# Tuning a minibinder against a DUF3768 protein

The target was a DUF3768 domain-containing protein from Alphaproteobacteria. Its binding site spanned strands and loops that mix acidic side chains with aromatic and other hydrophobic ones.

Target sequence: MTLTKAQSDISRRRDVFSADLVQGARADRIRQLNDRLRCQGDGGRVMITAGVAALPAAVQASIFAAIRSFAAFDGANDPFDEHDFGVVRTDATCACWKIDYYDRTLTAYSPDPAIPAVTIRVLTIMLGAEF

Starting 76-residue minibinder: MKYTKEQAIELIKTADENDMLRYKQVGNRIVYKGYGYLKNKKGELVLHAPRIIKDIKTDEYIVFASSQEDVKNSNQ

Predicted complex (target, then binder):
């Protein structure tokens, strides 16, 4: 076994390892960007449906607070680990929130949701009764 | 209900045809996430961003979605 062959094997392993790390880092970046939008209102647009907008202001505020504090991610509701969807229940109502990634023209899916410069990130809040 | 079962199936189909569908089976459910198309009243294709939960045993669909039209109109 020559030094060149051992170096080739290491390089091949590094390439596979690097690809896994890049995909993992990309998923982490998407999750972080989504959390920033949901928790802090930064880095995207927040859209509410007409049903949410028609609710009393206090009820809307409780929904928004529940969304900001949402932490109940699991394999069933968050199978891709992107923190892009959840259902919140308050005493008054049930709401759903979701984050979607569009290109900068709002005509297609974002070329890369991990890159804010090519993405319009949209948090949509809707009522459970709208299902 | 905003979306019918037939619309959910069409969204999955068009998202898959355009390589814009991700899915994962979790227990008895398949979670679909992606970007698909439906025709509006004018016959125009409109991009939708669905999250669809299919129950494998009952063949029922739950759809959480918005469209590019919704997003564009909310920019006002």
């Amino acid at each position: 076994m020559t030094l060149t062959k051992a170096q080739s094997d290491i390089s091949r392993r590094r390439d596979v390892f690097s690809a896994d790390l890049v995909q993992g880092a990309r998923a982490d970046r998407i999750r972080q960007l989504n959390d920033r939008l949901r928790c802090q209102g930064d880095g995207g647009r927040v859209m509410i449906t007409a049903g949410v907008a028609a609710l009393p202001a206090a009820v809307q505020a409780s929904i928004f607070a529940a969304i900001r504090s949402f932490a109940a991610f699991d394999g069933a509701n968050d199978p891709f680990d992107e923190h892009d969807f959840g259902v919140v229940r308050t005493d008054a109502t049930c709401a759903c929130w979701k984050i979607d990634y569009y290109d900068r023209t709002l005509t297609a899916y974002s070329p890369d949701p991990a890159i804010p410069a090519v993405t319009i990130r949209v948090l949509t809040i809707m009522l459970g009764a709208e299902f | 209900m905003k979306y019918t079962k037939e619309q959910a199936i069409e969204l999955i189909k068009t998202a898959d045809e355009n390589d814009m569908l991700r899915y994962k089976q979790v227990g008895n459910r398949i979670v679909y996430k992606g970007y698909g198309y439906l025709k509006n009243k004018k016959g125009e294709l409109v991009l939708h961003a669905p999250r669809i939960i299919k129950d494998i045993k009952t063949d029922e669909y739950i759809v959480f979605a918005s469209s590019q039209e919704d997003v564009k109109n909310s920019n006002q």

All structures and binding outcomes here are computed predictions, with no measurements behind them. Each round mutated the current lead, the best binder up to that point.

## Round 1: M20D

Binder loop residue M20 rested against target Y109. The M20D variant was predicted to keep the starting affinity. Aspartate still reached Y109, suggesting that this contact did not require methionine. The mutation was not kept.

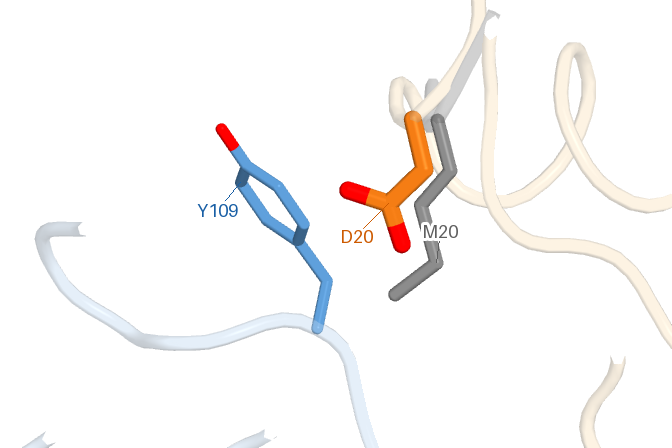
M20D beside target Y109, with the old side chain gray, the new one orange and target residues blue. The close-ups each come from a single predicted structure, whose polar contacts are dashed; the text goes by what most predictions agree on, which may be fewer bonds.

## Round 2: K24R

On the binder's first strand, K24 lay against target P79 and F80 and hydrogen-bonded to the P79 backbone. Predicted binding with K24R held. Arginine preserved the packing without the hydrogen bond, so a long side chain may have sufficed. Lysine stayed.

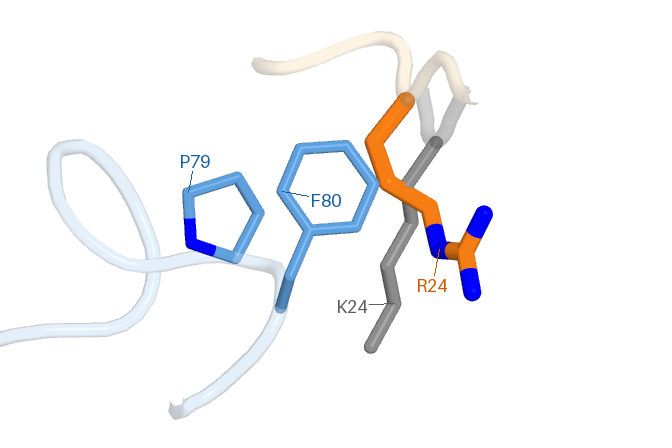
K24R with target P79 and F80.

## Round 3: R22V, V26A, F64Q, K72R

Binder R22 met target F80 and formed a salt bridge with E82. Binder V26 touched target G75 and A76, F64 sat among target F85, C96 and F131, and K72 touched target L106. Modelled binding after these mutations was reduced, and they were dropped.

The shorter V22 and A26 gave up their contacts, Q64 retained only F131, and R72 added a hydrogen bond to the target T105 backbone. Lost packing and charge pairing probably both contributed.

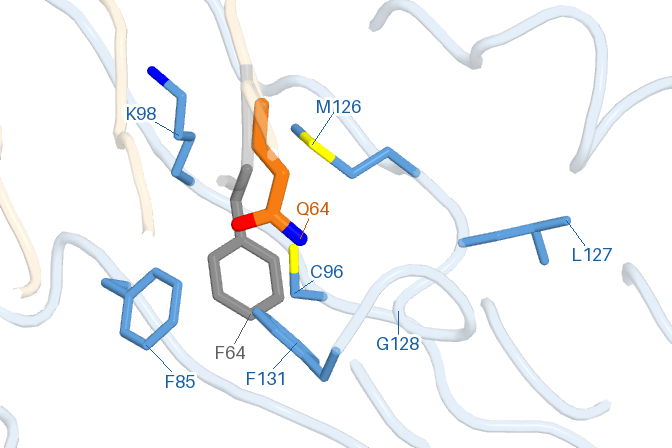
F64Q near target F85, C96 and F131.

## Round 4: A65P

A65, on the binder's fourth strand, only grazed target K98 and M126. A65P was predicted to be affinity-reducing and was discarded. Proline gained contact with M126, but it lacks a backbone NH and may have distorted the strand. Nearby binder Q68 lost its hydrogen bond to target L106.

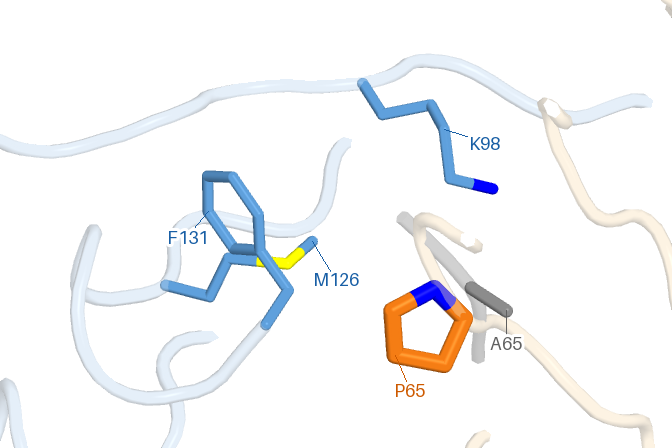
A65P with target K98, M126 and F131.

## Round 5: V71M

In the binder's tail loop, V71 nestled among target M47, Y102, L106 and V122. Set against the current lead, V71M was a weaker predicted binder, so valine remained. Methionine reached the same residues, but binder Q68 and K72 let go of L106. The longer chain perhaps displaced the loop.

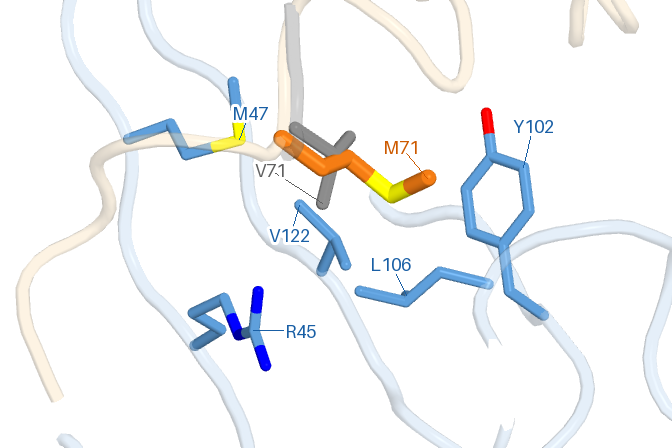
V71M among target M47, Y102, L106 and V122.

## Round 6: F64W

F64, on the binder's fourth strand, covered target F85, C96 and F131. F64W gave no computed change in binding and was not adopted. Tryptophan kept those contacts and added target M126, so this hydrophobic patch apparently had room for a larger ring without rewarding it.

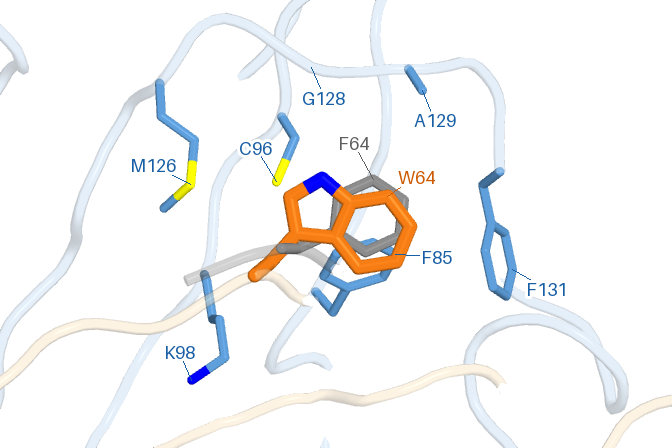
F64W with target F85, C96, M126 and F131.

## Round 7: M20F, V31I, L47M, V71A

Binder M20 and V31 touched target Y109 and P79 respectively, L47 met target Y102 and A108, and V71 occupied its hydrophobic cluster. The variant was predicted to lose affinity and was set aside. The first three positions kept their partners, while A71 reached only target Y102. Underfilling that cluster was a plausible cause, though it was not isolated.

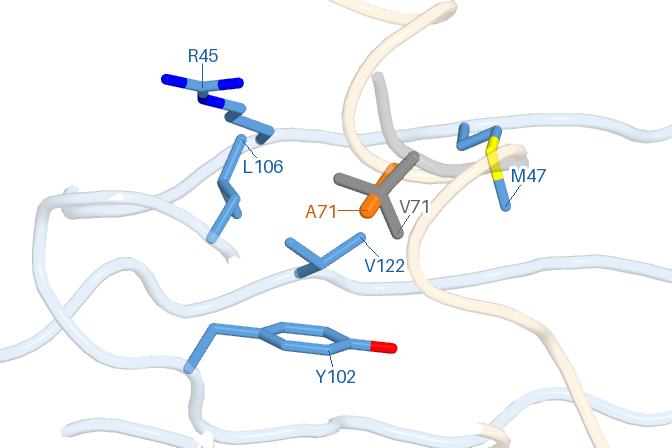
V71A near target M47, Y102, L106 and V122.

## Round 8: R51E, V63D, F64L, V71Y

R51, on the binder's third strand, paired with target D84, leaned on F85 and hydrogen-bonded to the N77 backbone. Binder V63 had no regular partner, while F64 and V71 filled their hydrophobic patches. Predicted binding with these mutations worsened greatly, and none was kept.

The binder adopted a different pose, with Y71 away from the original cluster and L64 touching only target F85. Binder E51 sat near target D84, suggesting that repulsion had replaced a salt bridge, although all four mutations could have contributed.

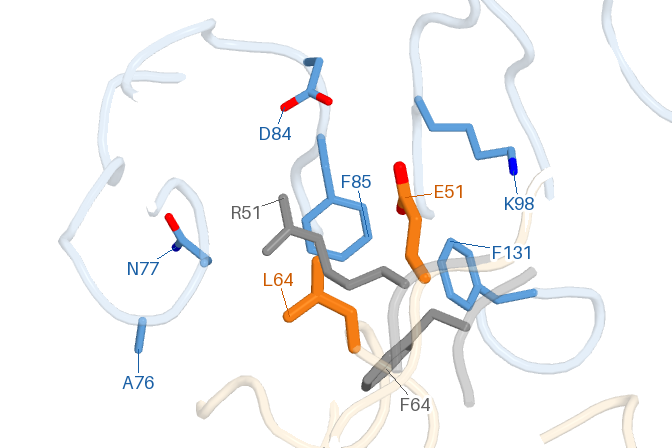
F64L and R51E near target N77, D84, F85 and F131, with the old binder laid onto the new pose.

## Round 9: F64E

The binder's F64 ring contacted target F85, C96 and F131. After F64E, computed binding was reduced, so phenylalanine stayed. Glutamate reached only F85, and binder R51 lost its salt bridge to target D84. A carboxylate was probably costly to desolvate against this nonpolar surface.

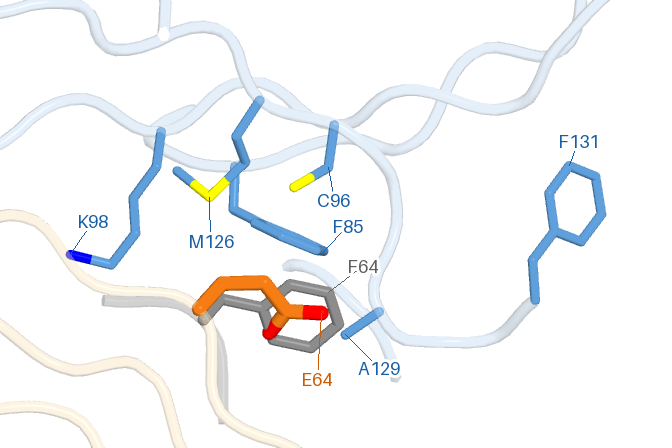
F64E with target F85, C96 and F131.

## Round 10: M20K, N40D, A49S, V71L

Binder A49 touched target D100 and made a backbone hydrogen bond to K98. Binder M20 met target Y109, V71 sat in its cluster, and N40 had no stable contact. The set was predicted to be affinity-reducing and was rejected.

Binder S49 gained a hydrogen bond to D100 and K20 kept Y109, but binder positions 68, 71 and 72 all lost target L106. That loss may have outweighed the new bond.

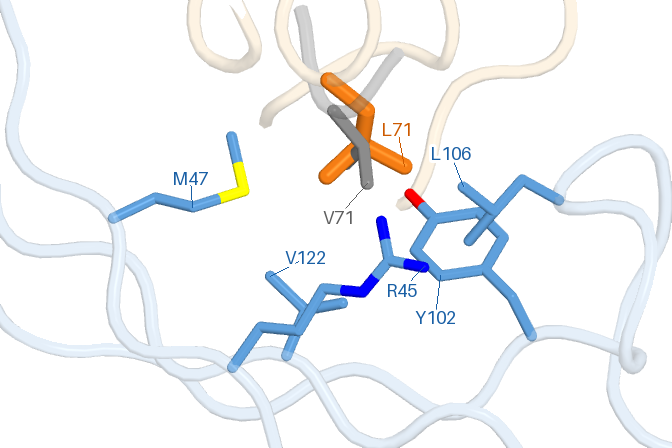
V71L beside target M47, Y102, L106 and V122.

## Round 11: A49R

On the binder's third strand, A49 lay close against target D100, its backbone bonded to K98. Compared with the current lead, A49R was a far weaker predicted binder and was dropped. Yet arginine kept the backbone bond, formed a salt bridge with D100 and reached target Y102. These contacts did not explain the loss, though crowding was one possibility.

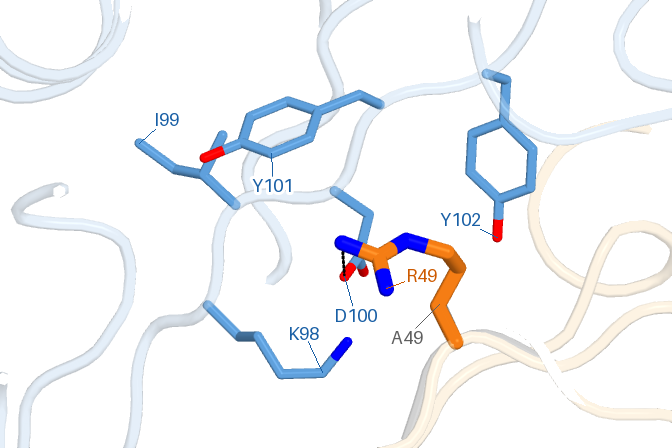
A49R alongside target K98, D100 and Y102.

## Round 12: P50F

P50, also on the binder's third strand, made no lasting target contact. P50F gave a better predicted binder and became the current lead. Phenylalanine did not engage the target either, but binder S66 gained a hydrogen bond to target K98. Replacing proline may have regularized the strand carrying binder A49 and R51.

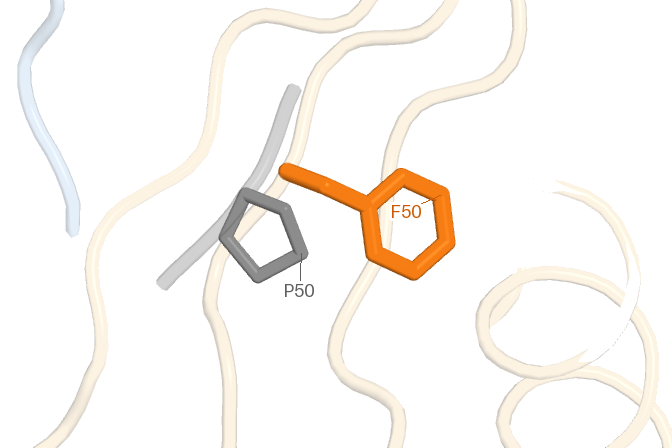
P50F, with no target residue close enough to draw.

## Round 13: M1L, N18D, R22Y, K33A

Binder R22 and K33 both touched target F80 and paired with E82, and K33 also paired with target D84. Binder M1 and N18 had little or no contact. The variant was expected to lose affinity and was not retained. Y22 kept F80, but those salt bridges vanished and the pose shifted, suggesting that the positive charges had helped position the binder.

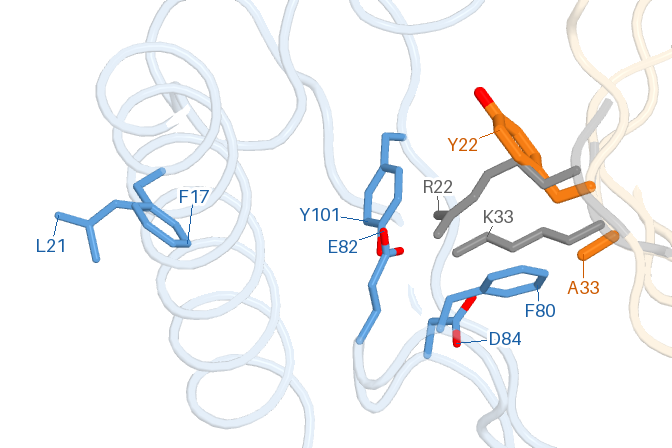
R22Y and K33A near target F80, E82 and D84.

## Round 14: Y37F

Y37, on the binder's second strand, had no consistent target partner. Modelled binding with Y37F held, leaving the current lead in place. Phenylalanine found no partner either, so the hydroxyl seemed dispensable.

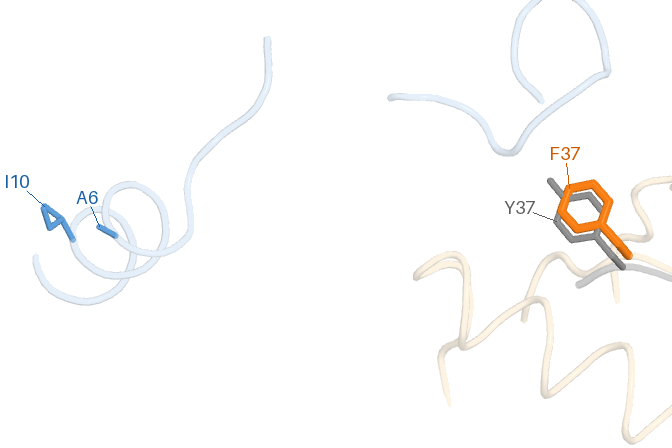
Y37F with target A6 and I10.

## Round 15: V26I, E44D, R51I, A65L

Binder R51 engaged target N77, D84 and F85, and V26 touched target A76. Binder E44 and A65 had little or no contact. Predicted binding after these mutations was reduced, and the set was dropped. I51 lay against target F85 and K98 but could not replace arginine's polar bonds. That was a likely contributor, since contacts at the other mutated positions were unchanged.

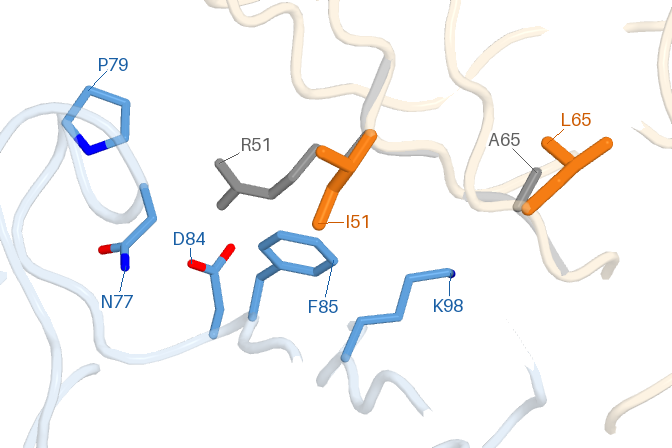
R51I and A65L near target N77, D84, F85 and K98.

## Round 16: Y37I, S66Y, D70E, V71Y

Binder S66 hydrogen-bonded to target K98, D70 touched target M47, V71 filled its cluster, and Y37 lacked a partner. The combination was predicted to be strongly affinity-reducing and was discarded.

Y66 formed hydrogen bonds to target D100 and Y102, and Y71 to target R45, while E70 largely released M47. The contacts alone did not explain so large a loss, but the two tyrosines may have been too bulky.

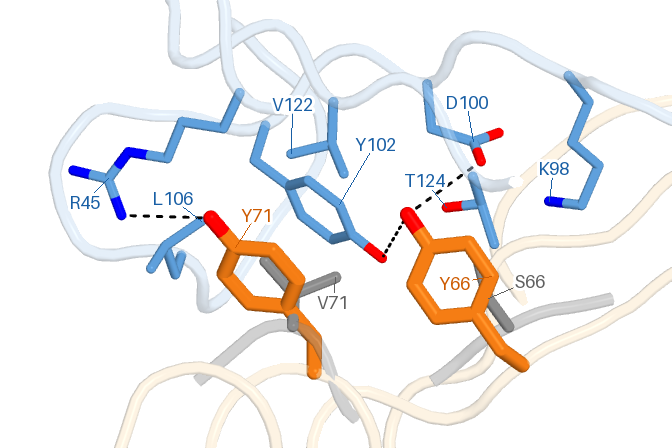
V71Y and S66Y among target R45, K98, D100, Y102 and L106.

## Round 17: Y35M

On the binder's second strand, Y35 contacted target D100, Y101 and Y109 and hydrogen-bonded to the Y101 backbone. Set against the current lead, Y35M was a stronger predicted binder and was carried forward.

Methionine gave up the hydrogen bond and settled among target Y101, Y102 and Y109. Binder M20 and L47 gained target A108 and T107 respectively. A flexible nonpolar chain probably fitted these rings more closely.

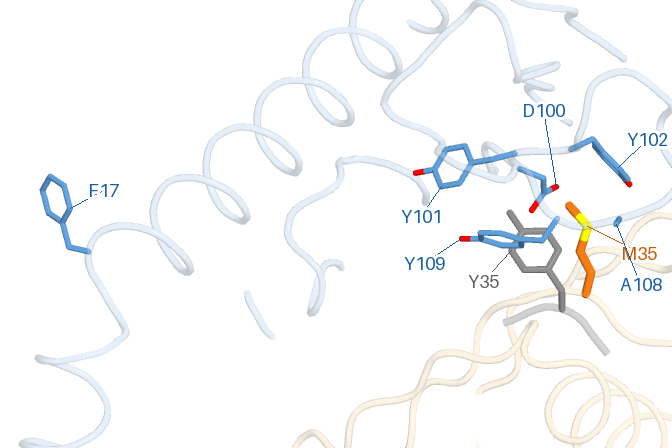
Y35M with target D100, Y101, Y102 and Y109.

## Round 18: Y3F, Y37F, V71L, N73E

Binder V71 still touched target M47, Y102, L106 and V122. Binder Y37 grazed target T107, while Y3 and N73 had no regular partners. Together the mutations gave a better predicted binder, which became the current lead.

L71 moved to target M47, T49 and T124, and E73 also met M47. Binder K33 traded its salt bridge with target E82 for one with D100. A rearranged tail may explain the gain, but no single mutation earned the credit: V71L had also appeared in the weaker round 10 variant.

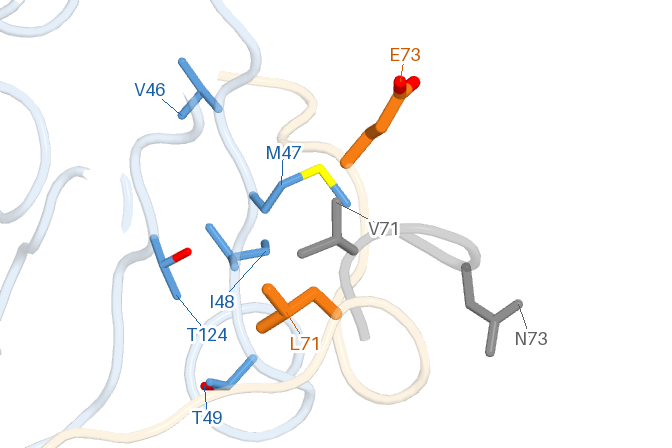
V71L and N73E near target M47, T49 and T124, with the old binder laid onto the new pose.

## Round 19: K72V

Binder K72 now touched target A50 and shared a backbone-to-backbone hydrogen bond with target I48. K72V gave no predicted change in binding and was not kept. Valine preserved the bond and leaned on I48 instead, suggesting that the backbone mattered more than the side chain.

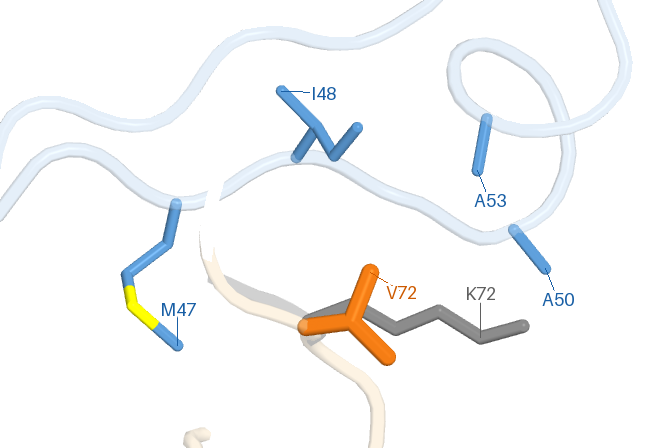
K72V beside target I48 and A50.

## The final design and what the predictions favor

The best design came from round 18 and carried Y3F, Y35M, Y37F, P50F, V71L and N73E. It was predicted to bind far better than the start, with a confidently modelled interface.

Final sequence: MKFTKEQAIELIKTADENDMLRYKQVGNRIVYKGMGFLKNKKGELVLHAFRIIKDIKTDEYIVFASSQEDLKESNQ

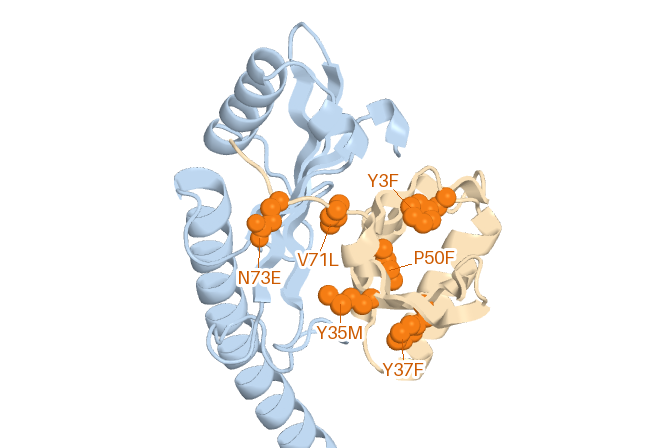
The final complex, with the target pale blue, the binder pale orange and side chains that differ from the start as orange spheres.

The predictions favored positive side chains at binder positions 22, 33 and 51, facing target E82, D84 and D100, although these were changed only in groups. They also favored an aromatic ring at binder position 64, methionine at 35 among the target's tyrosines, a small residue at 49, and phenylalanine over proline at 50. In the preferred tail, binder L71 lay against target M47, while binder K72 and S74 made backbone bonds to target I48 and V46.

The models disfavored arginine at binder position 49, glutamate at 64, proline at 65 and methionine at 71, along with combinations that removed the salt bridges or put tyrosine at 71. Added contacts alone were a poor guide to predicted affinity, and how well a side chain fitted seemed to matter more.